An aspartate on the edge of a beta strand is the landmark of this site, part of an acidic stretch lying beside a short helix. The target is a TF-B3 domain-containing protein from Saliceae, the willow group, and the binder is a nanobody. All structures here are computed, and every change in binding is a model's judgment of a predicted interface, not a measurement.

Target sequence: MEIFNKQLTRVDIDRQLVLPNNTRREALPFQGTRDIVIPITFGHDGVEVDVHCSCTTRRIAFTRGWVEIARNLRFNAGDFVALRREDNGRYKMTVRSGCLSRRRERERSGKEDRSDDQVI

Starting nanobody: QVQLVETGGGLVQTGGSLRLSCKASGRTRIILTMGWFRQAPGKERDFVAKISVLDDITTYADSVKGRFTISRDNASNMVYLLMNNLKPEDTAVYYCAASKYYSLTNTAESVYNYWGQGTQVTVSS

Structure prediction before any mutation:
């Protein structure tokens, strides 16, 4: 089940990921608290990050863990991220490049095809 | 795959110092955490220290806080354990370990995916 899909801004990468207004909030594990930790799997290799998530009246954001892994995986402004909850209840994030040159660089550097909606 | 090779073990007197090194090679991009564990004769393997590749945040077992320091060099894929003020109870085989998992709090052995062969540290009276 897709929880959200967002085109990343510079601020999303540098400070915190603000979740879109149409986020399926009921799929997030807020159990009466405003701050939770969500283990999220990134990419094909199955790296997992405890991502801190805070909820205010007006917005939901990913904070600690998000900025760190986004930097490590070199996400860029204009890229599209999608968060999904798998049938087993685990959370998985995929990234789609918004730039043709990054897709060609990825294809050339290892033949790991991460075009369009591939899992990171 | 990821390979880990420890060096720097040996025999040292009580109160002495030793520095362990661990070289990671192979698919090191998937490593998010590096750590050290130790196993004394007849005992289970215990957590010693870990460091996050993402933010360099460190965690120590209570028994080694203030005496041991974990550090890393990202350019060389090295992690180090500086052990000061060594005691006979620090005698063990020390293992380097690596994980695809980032957590601020989890120190469980079960989350570590890759292990070195170990290096012996012996602290004499």
């Amino acid at each position: 089940m897709e929880i959200f899909n967002k085109q990343l801004t510079r601020v999303d990468i540098d400070r915190q990921l603000v979740l879109p207004n149409n986020t399926r909030r009921e799929a997030l594990p807020f159990q009466g608290t405003r701050d939770i930790v969500i283990p999220i799997t990134f990419g094909h290799d199955g790296v997992e990050v405890d991502v801190h998530c805070s909820c205010t009246t007006r917005r939901i954001a990913f904070t600690r863990g998000w900025v760190e892994i986004a930097r490590n995986l070199r996400f860029n402004a204009g890229d599209f991220v999608a968060l999904r909850r798998e049938d087993n209840g685990r959370y998985k994030m995929t990234v789609r490049s918004g730039c043709l040159s990054r897709r060609r660089e990825r294809e050339r550097s290892g033949k790991e095809d991460r075009s369009d909606d591939q899992v990171i | 795959q990821v390979q880990l090779v420890e060096t720097g073990g040996g025999l040292v007197q009580t109160g002495g110092s030793l520095r362990l090194s661990c070289k990671a090679s192979g698919r090191t991009r998937i490593i998010l955490t590096m750590g050290w564990f130790r196993q004394a004769p007849g005992k289970e393997r215990d957590f010693v220290a870990k460091i996050s590749v993402l933010d360099d945040i460190t965690t120590y077992a209570d028994s080694v806080k203030g005496r041991f320091t974990i550090s890393r060099d990202n350019a060389s894929n090295m992690v180090y354990l500086l052990m000061n003020n060594l005691k006979p109870e620090d005698t063990a085989v020390y293992y380097c370990a690596a994980s695809k998992y980032y957590s601020l709090t989890n120190t469980a052995e079960s989350v570590y995916n890759y292990w070195g062969q170990g290096t012996q540290v012996t602290v004499s009276s």

Numbering is sequential along each chain, with no antibody scheme. That aspartate is the target's Asp50, and the nanobody's CDR3 runs alongside its strand. CDR1 meets the target loop around Asp45, and CDR2 lies against the helix.

## Round 1: The CDR3 tyrosines

Y101L+Y102L replaces two nanobody aromatics. Tyr101 rests on the target's Glu48 and hydrogen-bonds to Asp50, while Tyr102 touches Val49 and pairs its backbone with Glu48 and Asp50. Predicted binding is sharply reduced, and the model cannot place the variant reliably. Leucine can still make backbone bonds, so the lost rings or hydroxyls may be what matters.

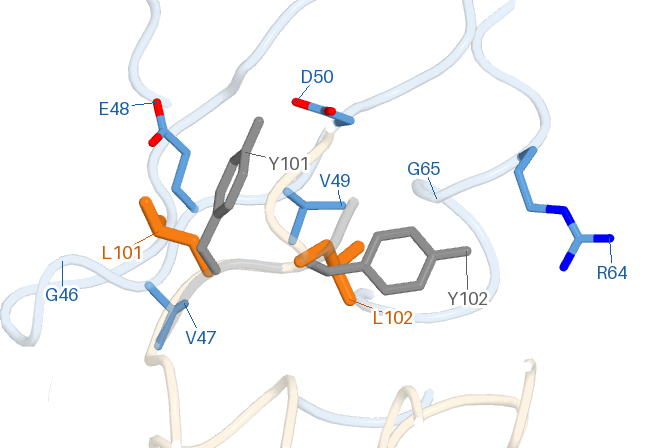
Y101L+Y102L, overlaid on the earlier pose near target Glu48, Val49 and Asp50, with old side chains gray, new ones orange and target residues blue. Here and below, any dashes link polar atoms that lie close in one sampled model; some don't hold up in repeat predictions, and the text doesn't count them.

## Round 2: Larger residues in CDR1

In R29W+L32M, the outgoing Arg29 sits near the target's similarly charged Arg74, and Leu32 nestles against its Val47 and Ile69. The modelled interface deteriorates badly. No dependable pose emerges, and any relief from repulsion is perhaps outweighed by tryptophan's bulk or methionine's different shape.

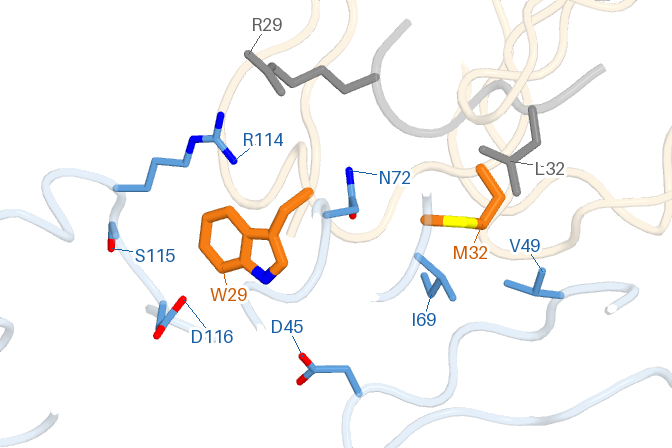
R29W+L32M with target Asp45, Val49, Ile69 and Asn72.

## Round 3: Trading aliphatic and aromatic

L54F+Y102L alters Leu54, which lies against Glu68, Ile69 and Asn72 of the target helix, and the strand-pairing Tyr102. The pair is predicted to be very harmful. With the docking uncertain, either mutation could be responsible, though both failures involving Y102L cast suspicion on it.

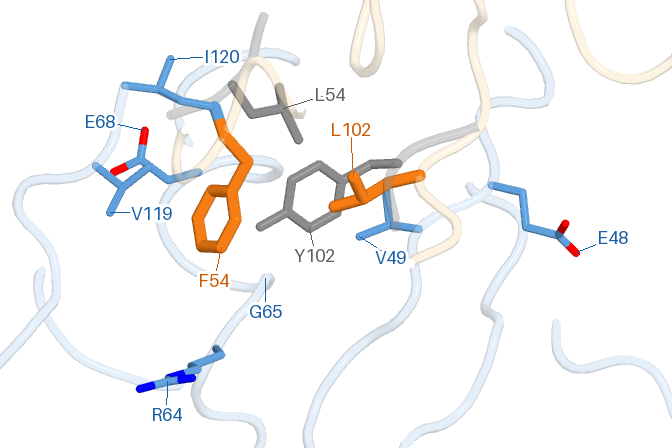
L54F+Y102L with target Val49, Gly65 and Glu68.

## Round 4: A change in each CDR

R29K+I57R+Y101F changes Arg29 near the target's Arg74, Ile57, which grazes its Arg64, and Tyr101 over Glu48 and Asp50. Predicted binding falls steeply, leaving no trustworthy pose. Phenylalanine lacks a hydroxyl to offer Asp50, and the new arginine may repel Arg64.

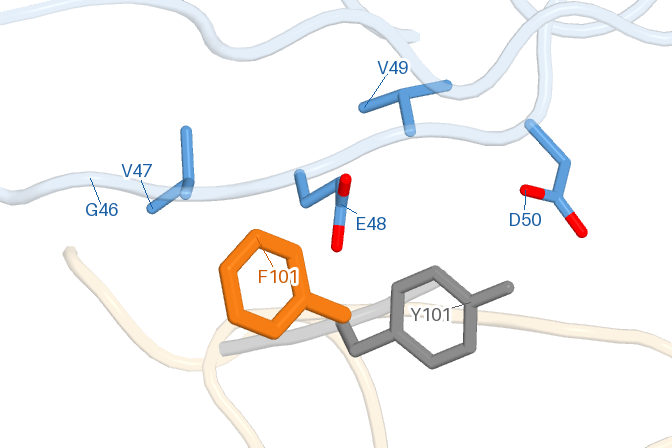
Y101F overlaid on the earlier pose, beside target Glu48 and Asp50.

## Round 5: Leu32 and Asp55

Next comes L32N+D55W. Leu32 covers the target's Val47 and Ile69, and Asp55 forms a salt bridge with its Arg64 while sitting close to the like-charged Glu68. The combination is predicted to impair binding severely. Its position on the target is unresolved, but a polar amide plausibly suits the greasy patch poorly, and tryptophan cannot make the salt bridge.

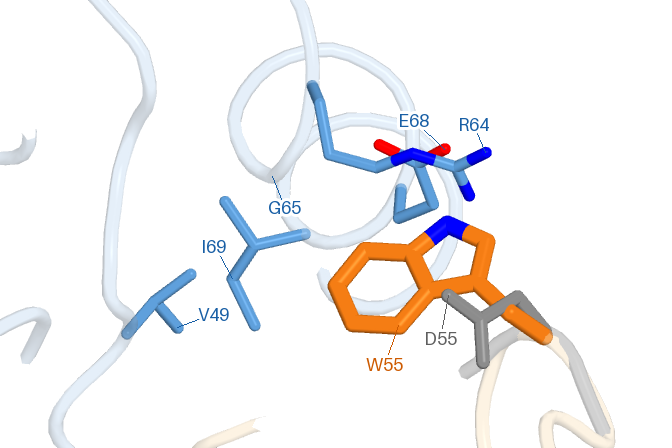
D55W overlaid on the earlier pose, near target Arg64 and Glu68.

## Round 6: An acid and a base

D55S+K100Y removes Arg64's partner, Asp55, along with Lys100, which leans on the target's Val47, hydrogen-bonds to the Asp45 backbone and pairs main chains with Glu48. Here the modelled interface deteriorates greatly. The model settles on no clear arrangement, possibly because both charges suited their surroundings.

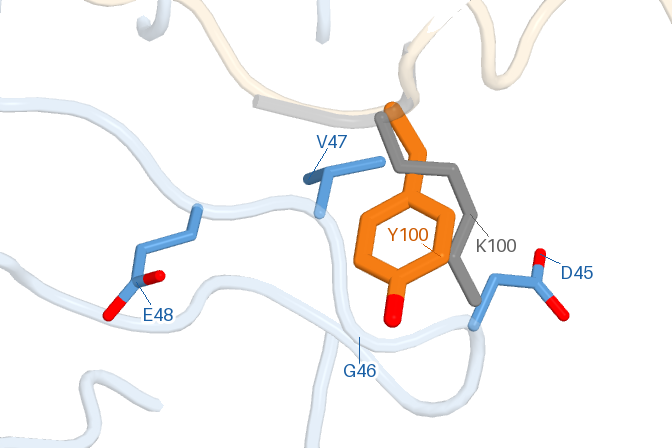
K100Y overlaid on the earlier pose, along target Asp45 to Glu48.

## Round 7: An isomer and a glycine

L32I+S103G reshapes the residue over the target's Val47 and Ile69 and deletes Ser103, a hydrogen-bond partner of its Asp50. Predicted binding is much reduced, with no credible pose. Isoleucine branches closer to the backbone and may fit differently, while glycine gives up the hydroxyl and could loosen CDR3.

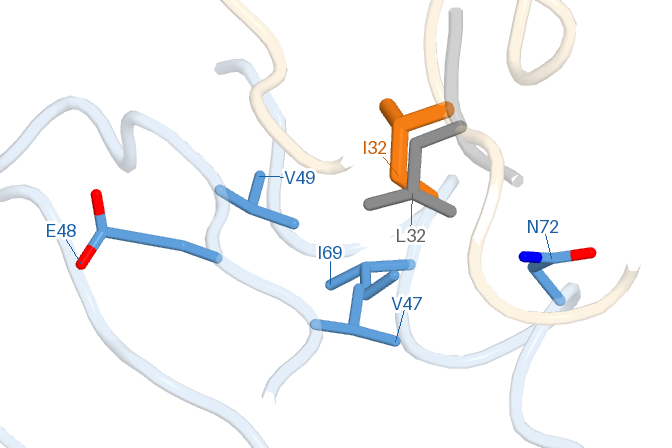
L32I with target Val47, Val49 and Ile69.

## Round 8: The CDR2 backbone

D55G+I57P targets two neighbors of the target's Arg64: Asp55 pairs with its charge, and Ile57 only brushes it. These mutations are predicted to be strongly harmful. No firm pose results, and glycine and proline could both distort the loop. Every Asp55 replacement has also sacrificed the salt bridge, a possible common cause.

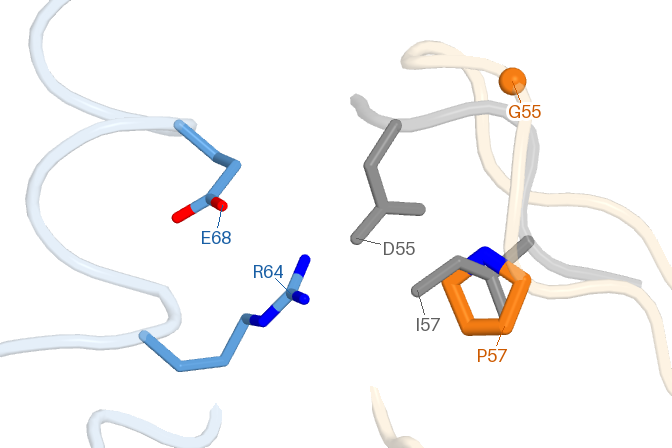
D55G+I57P overlaid on the earlier pose, by target Arg64 and Glu68.

## Round 9: Three packing residues

I30Y+L54N+Y102A swaps Ile30 against the target's Asp45, Leu54 on its helix and Tyr102 over its Val49. The modelled interface deteriorates drastically, and the nanobody has no well-defined placement. Asparagine and alanine probably surrender too much nonpolar surface, although Tyr30 may contribute.

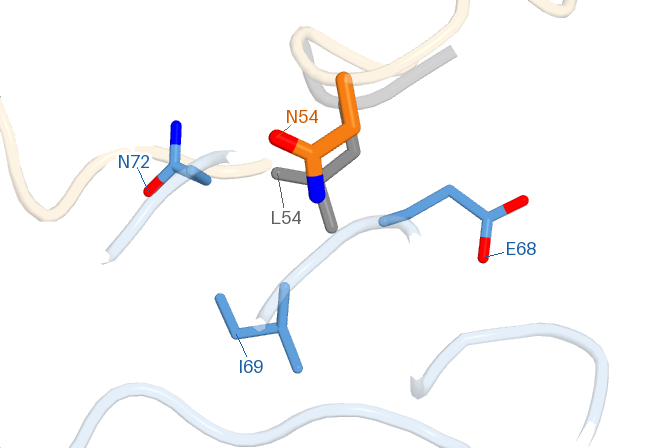
L54N overlaid on the earlier pose, against target Glu68, Ile69 and Asn72.

## Round 10: Beside the target's acids

I30L+Y101R changes Ile30, which touches the target's Asp45, and Tyr101, which lies on Glu48 and hydrogen-bonds to Asp50. Predicted binding is improved, and this variant becomes the current lead.

Leu30 keeps the Asp45 contact. Arg101 still rests on Glu48 but now forms salt bridges with both Glu48 and Asp50. That charge match is the likeliest source of the gain, though it is not tested alone. Like tyrosine, and unlike leucine or phenylalanine, arginine has a side chain that can donate hydrogen bonds to these acids.

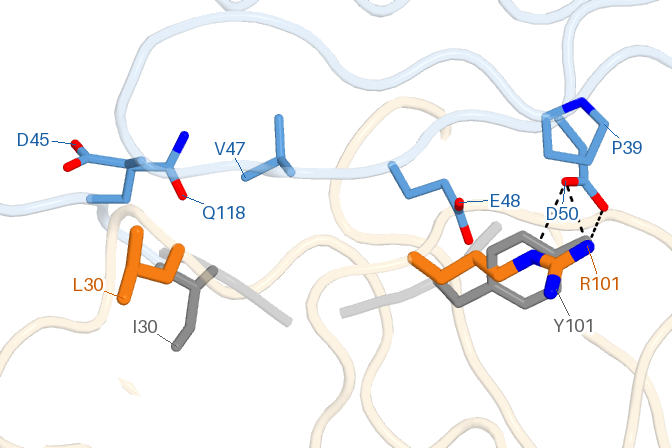
I30L+Y101R with target Asp45, Glu48 and Asp50.

## Round 11: Revisiting CDR1

R29S+L30I+V111I acts on a lead in which Arg29 now forms a salt bridge with the target's Asp45. Leu30 touches that same residue, and Val111 has no lasting target contact. The trio is predicted to improve binding, so it carries forward as the current lead.

The restored Ile30 sits against Asp45, neither Ser29 nor Ile111 steadily touches the target, and the pose shifts. The contacts do not explain the gain, but evidently Arg29's salt bridge is dispensable here.

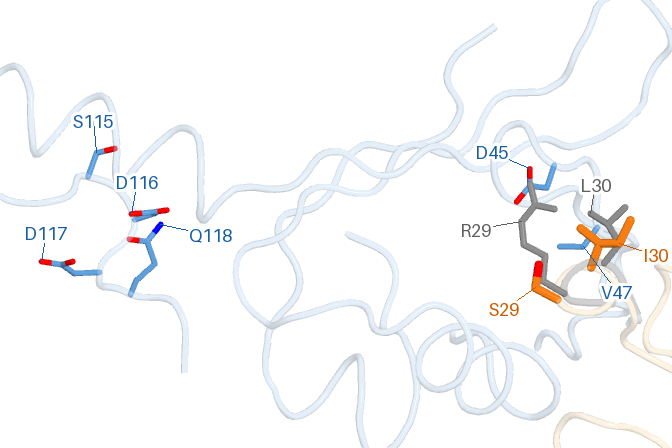
R29S+L30I+V111I, showing the CDR1 mutations near target Asp45 and Val47.

## Round 12: Smaller side chains

I30S+D56G trims Ile30, which rests on the target's Asp45, and Asp56, which makes no persistent contact. Predicted binding is reduced. Ser30 only skims Asp45 and Val47, Gly56 stays out of contact, and the nanobody's Arg27 loses its salt bridge to Asp45. Isoleucine's bulk may help hold CDR1 in place, though the glycine could share the blame.

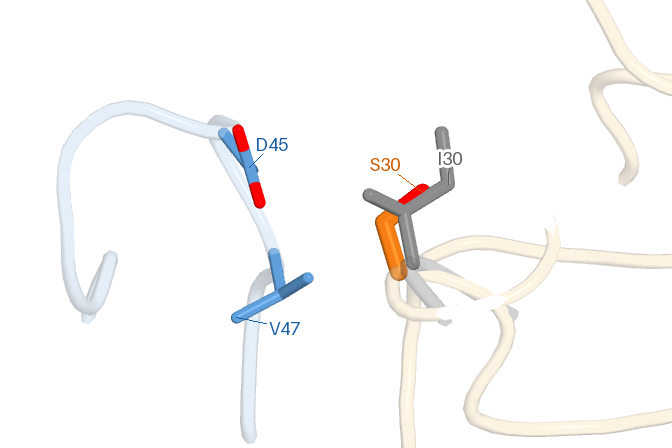
I30S with target Asp45 and Val47.

## Round 13: Beta-branched residues

L54I+I57T+Y102I replaces Leu54 on the target helix, Ile57 at the fringe of Arg64, and Tyr102, which in the current lead touches Gly65 as well as Val49. A large loss of binding is predicted, with no convincing pose. Like leucine and alanine before it, isoleucine may be unable to fill the space of the tyrosine ring.

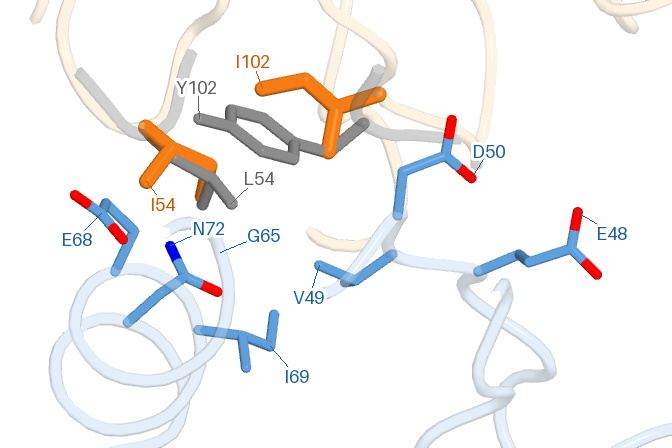
L54I+Y102I overlaid on the earlier pose, near target Val49, Gly65 and Ile69.

## Round 14: Two leucines

With L54F+L104Q, the nanobody exchanges its helix contact, Leu54, and Leu104, which lies against the target's Arg64. The modelled interface deteriorates heavily and its geometry is uncertain. L54F has now fared poorly with different partners, suggesting that a ring fits the helix badly, although glutamine may also weaken the Arg64 contact.

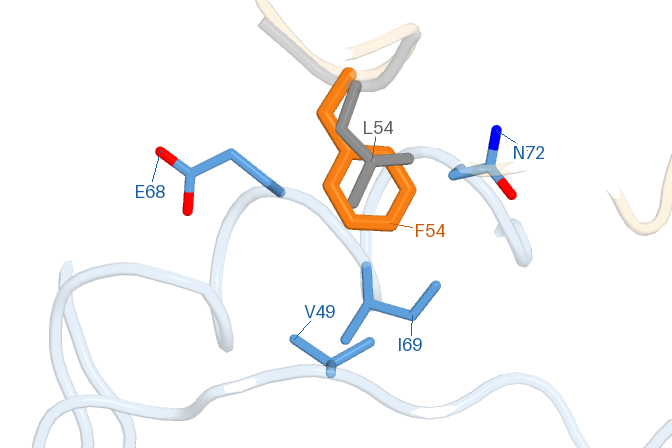
L54F overlaid on the earlier pose, beside target Glu68, Ile69 and Asn72.

## Round 15: Histidine and lysine

L54H+S103K changes Leu54 on the helix and Ser103, which nestles against the target's Asp50 and hydrogen-bonds to it. The pair is predicted to impair binding greatly, and no reliable pose is found. Lysine's charge would seem to suit Asp50, but its length may not, and histidine may match the helix poorly.

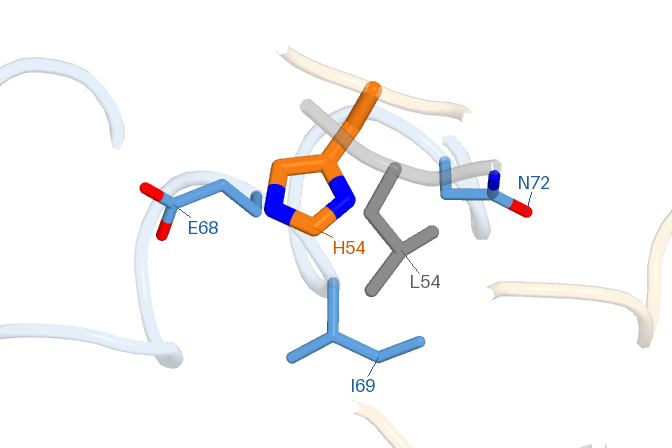
L54H with target Glu68, Ile69 and Asn72.

## Round 16: Moving the arginine

L32T+R101N+S103R alters Leu32 over the target's Val47 and Ile69, Arg101 bridging Glu48 and Asp50, and Ser103 beside Asp50. Predicted binding is far weaker, and the model cannot settle on a pose. Asparagine forfeits the salt bridges, arginine may crowd position 103, and threonine offers less hydrophobic surface.

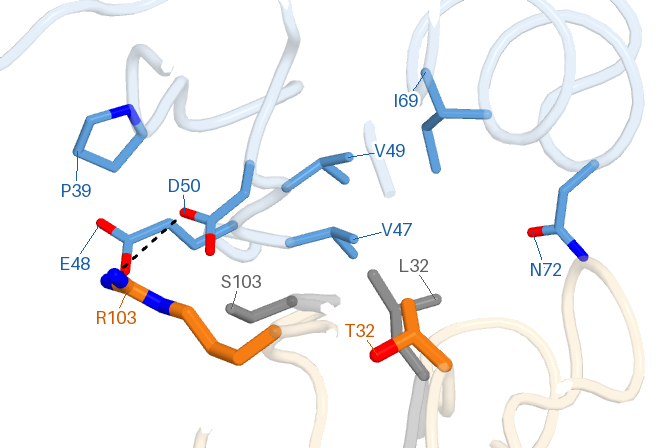
L32T+S103R with target Val47, Asp50 and Ile69.

## What the target wants

The best design is the lead from round 11, which differs from the start by R29S+Y101R+V111I. Its predicted binding is greatly improved, though the modelled interface earns only moderate confidence.

Final nanobody: QVQLVETGGGLVQTGGSLRLSCKASGRTSIILTMGWFRQAPGKERDFVAKISVLDDITTYADSVKGRFTISRDNASNMVYLLMNNLKPEDTAVYYCAASKRYSLTNTAESIYNYWGQGTQVTVSS

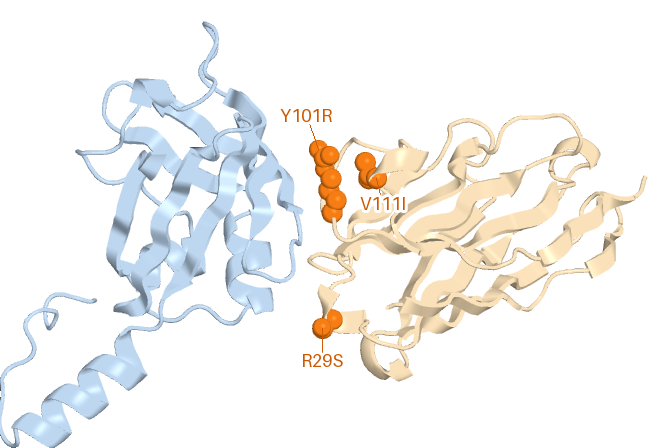
The final complex, with the target pale blue, the nanobody pale orange and side chains differing from the start as orange spheres.

The predictions favor a CDR3 that pairs its backbone with the target's Glu48 and Asp50 through Lys100 and Tyr102. They favor arginine at 101 for those acids, a tyrosine ring at 102 over Val49 and Gly65, and a small hydrogen-bonding serine at 103.

Around that strand, the favored binder keeps Leu32 on the target's Val47 and Ile69, Leu54 on its helix, Asp55 and Leu104 at Arg64, and Arg27 and a bulky aliphatic residue at 30 beside Asp45. Because mutations always came in groups, each preference is an inference. Still, the predictions argue against replacing Leu32 or Leu54 even with close relatives, removing the ring at 102, neutralizing Asp55, or putting a long basic side chain at 103.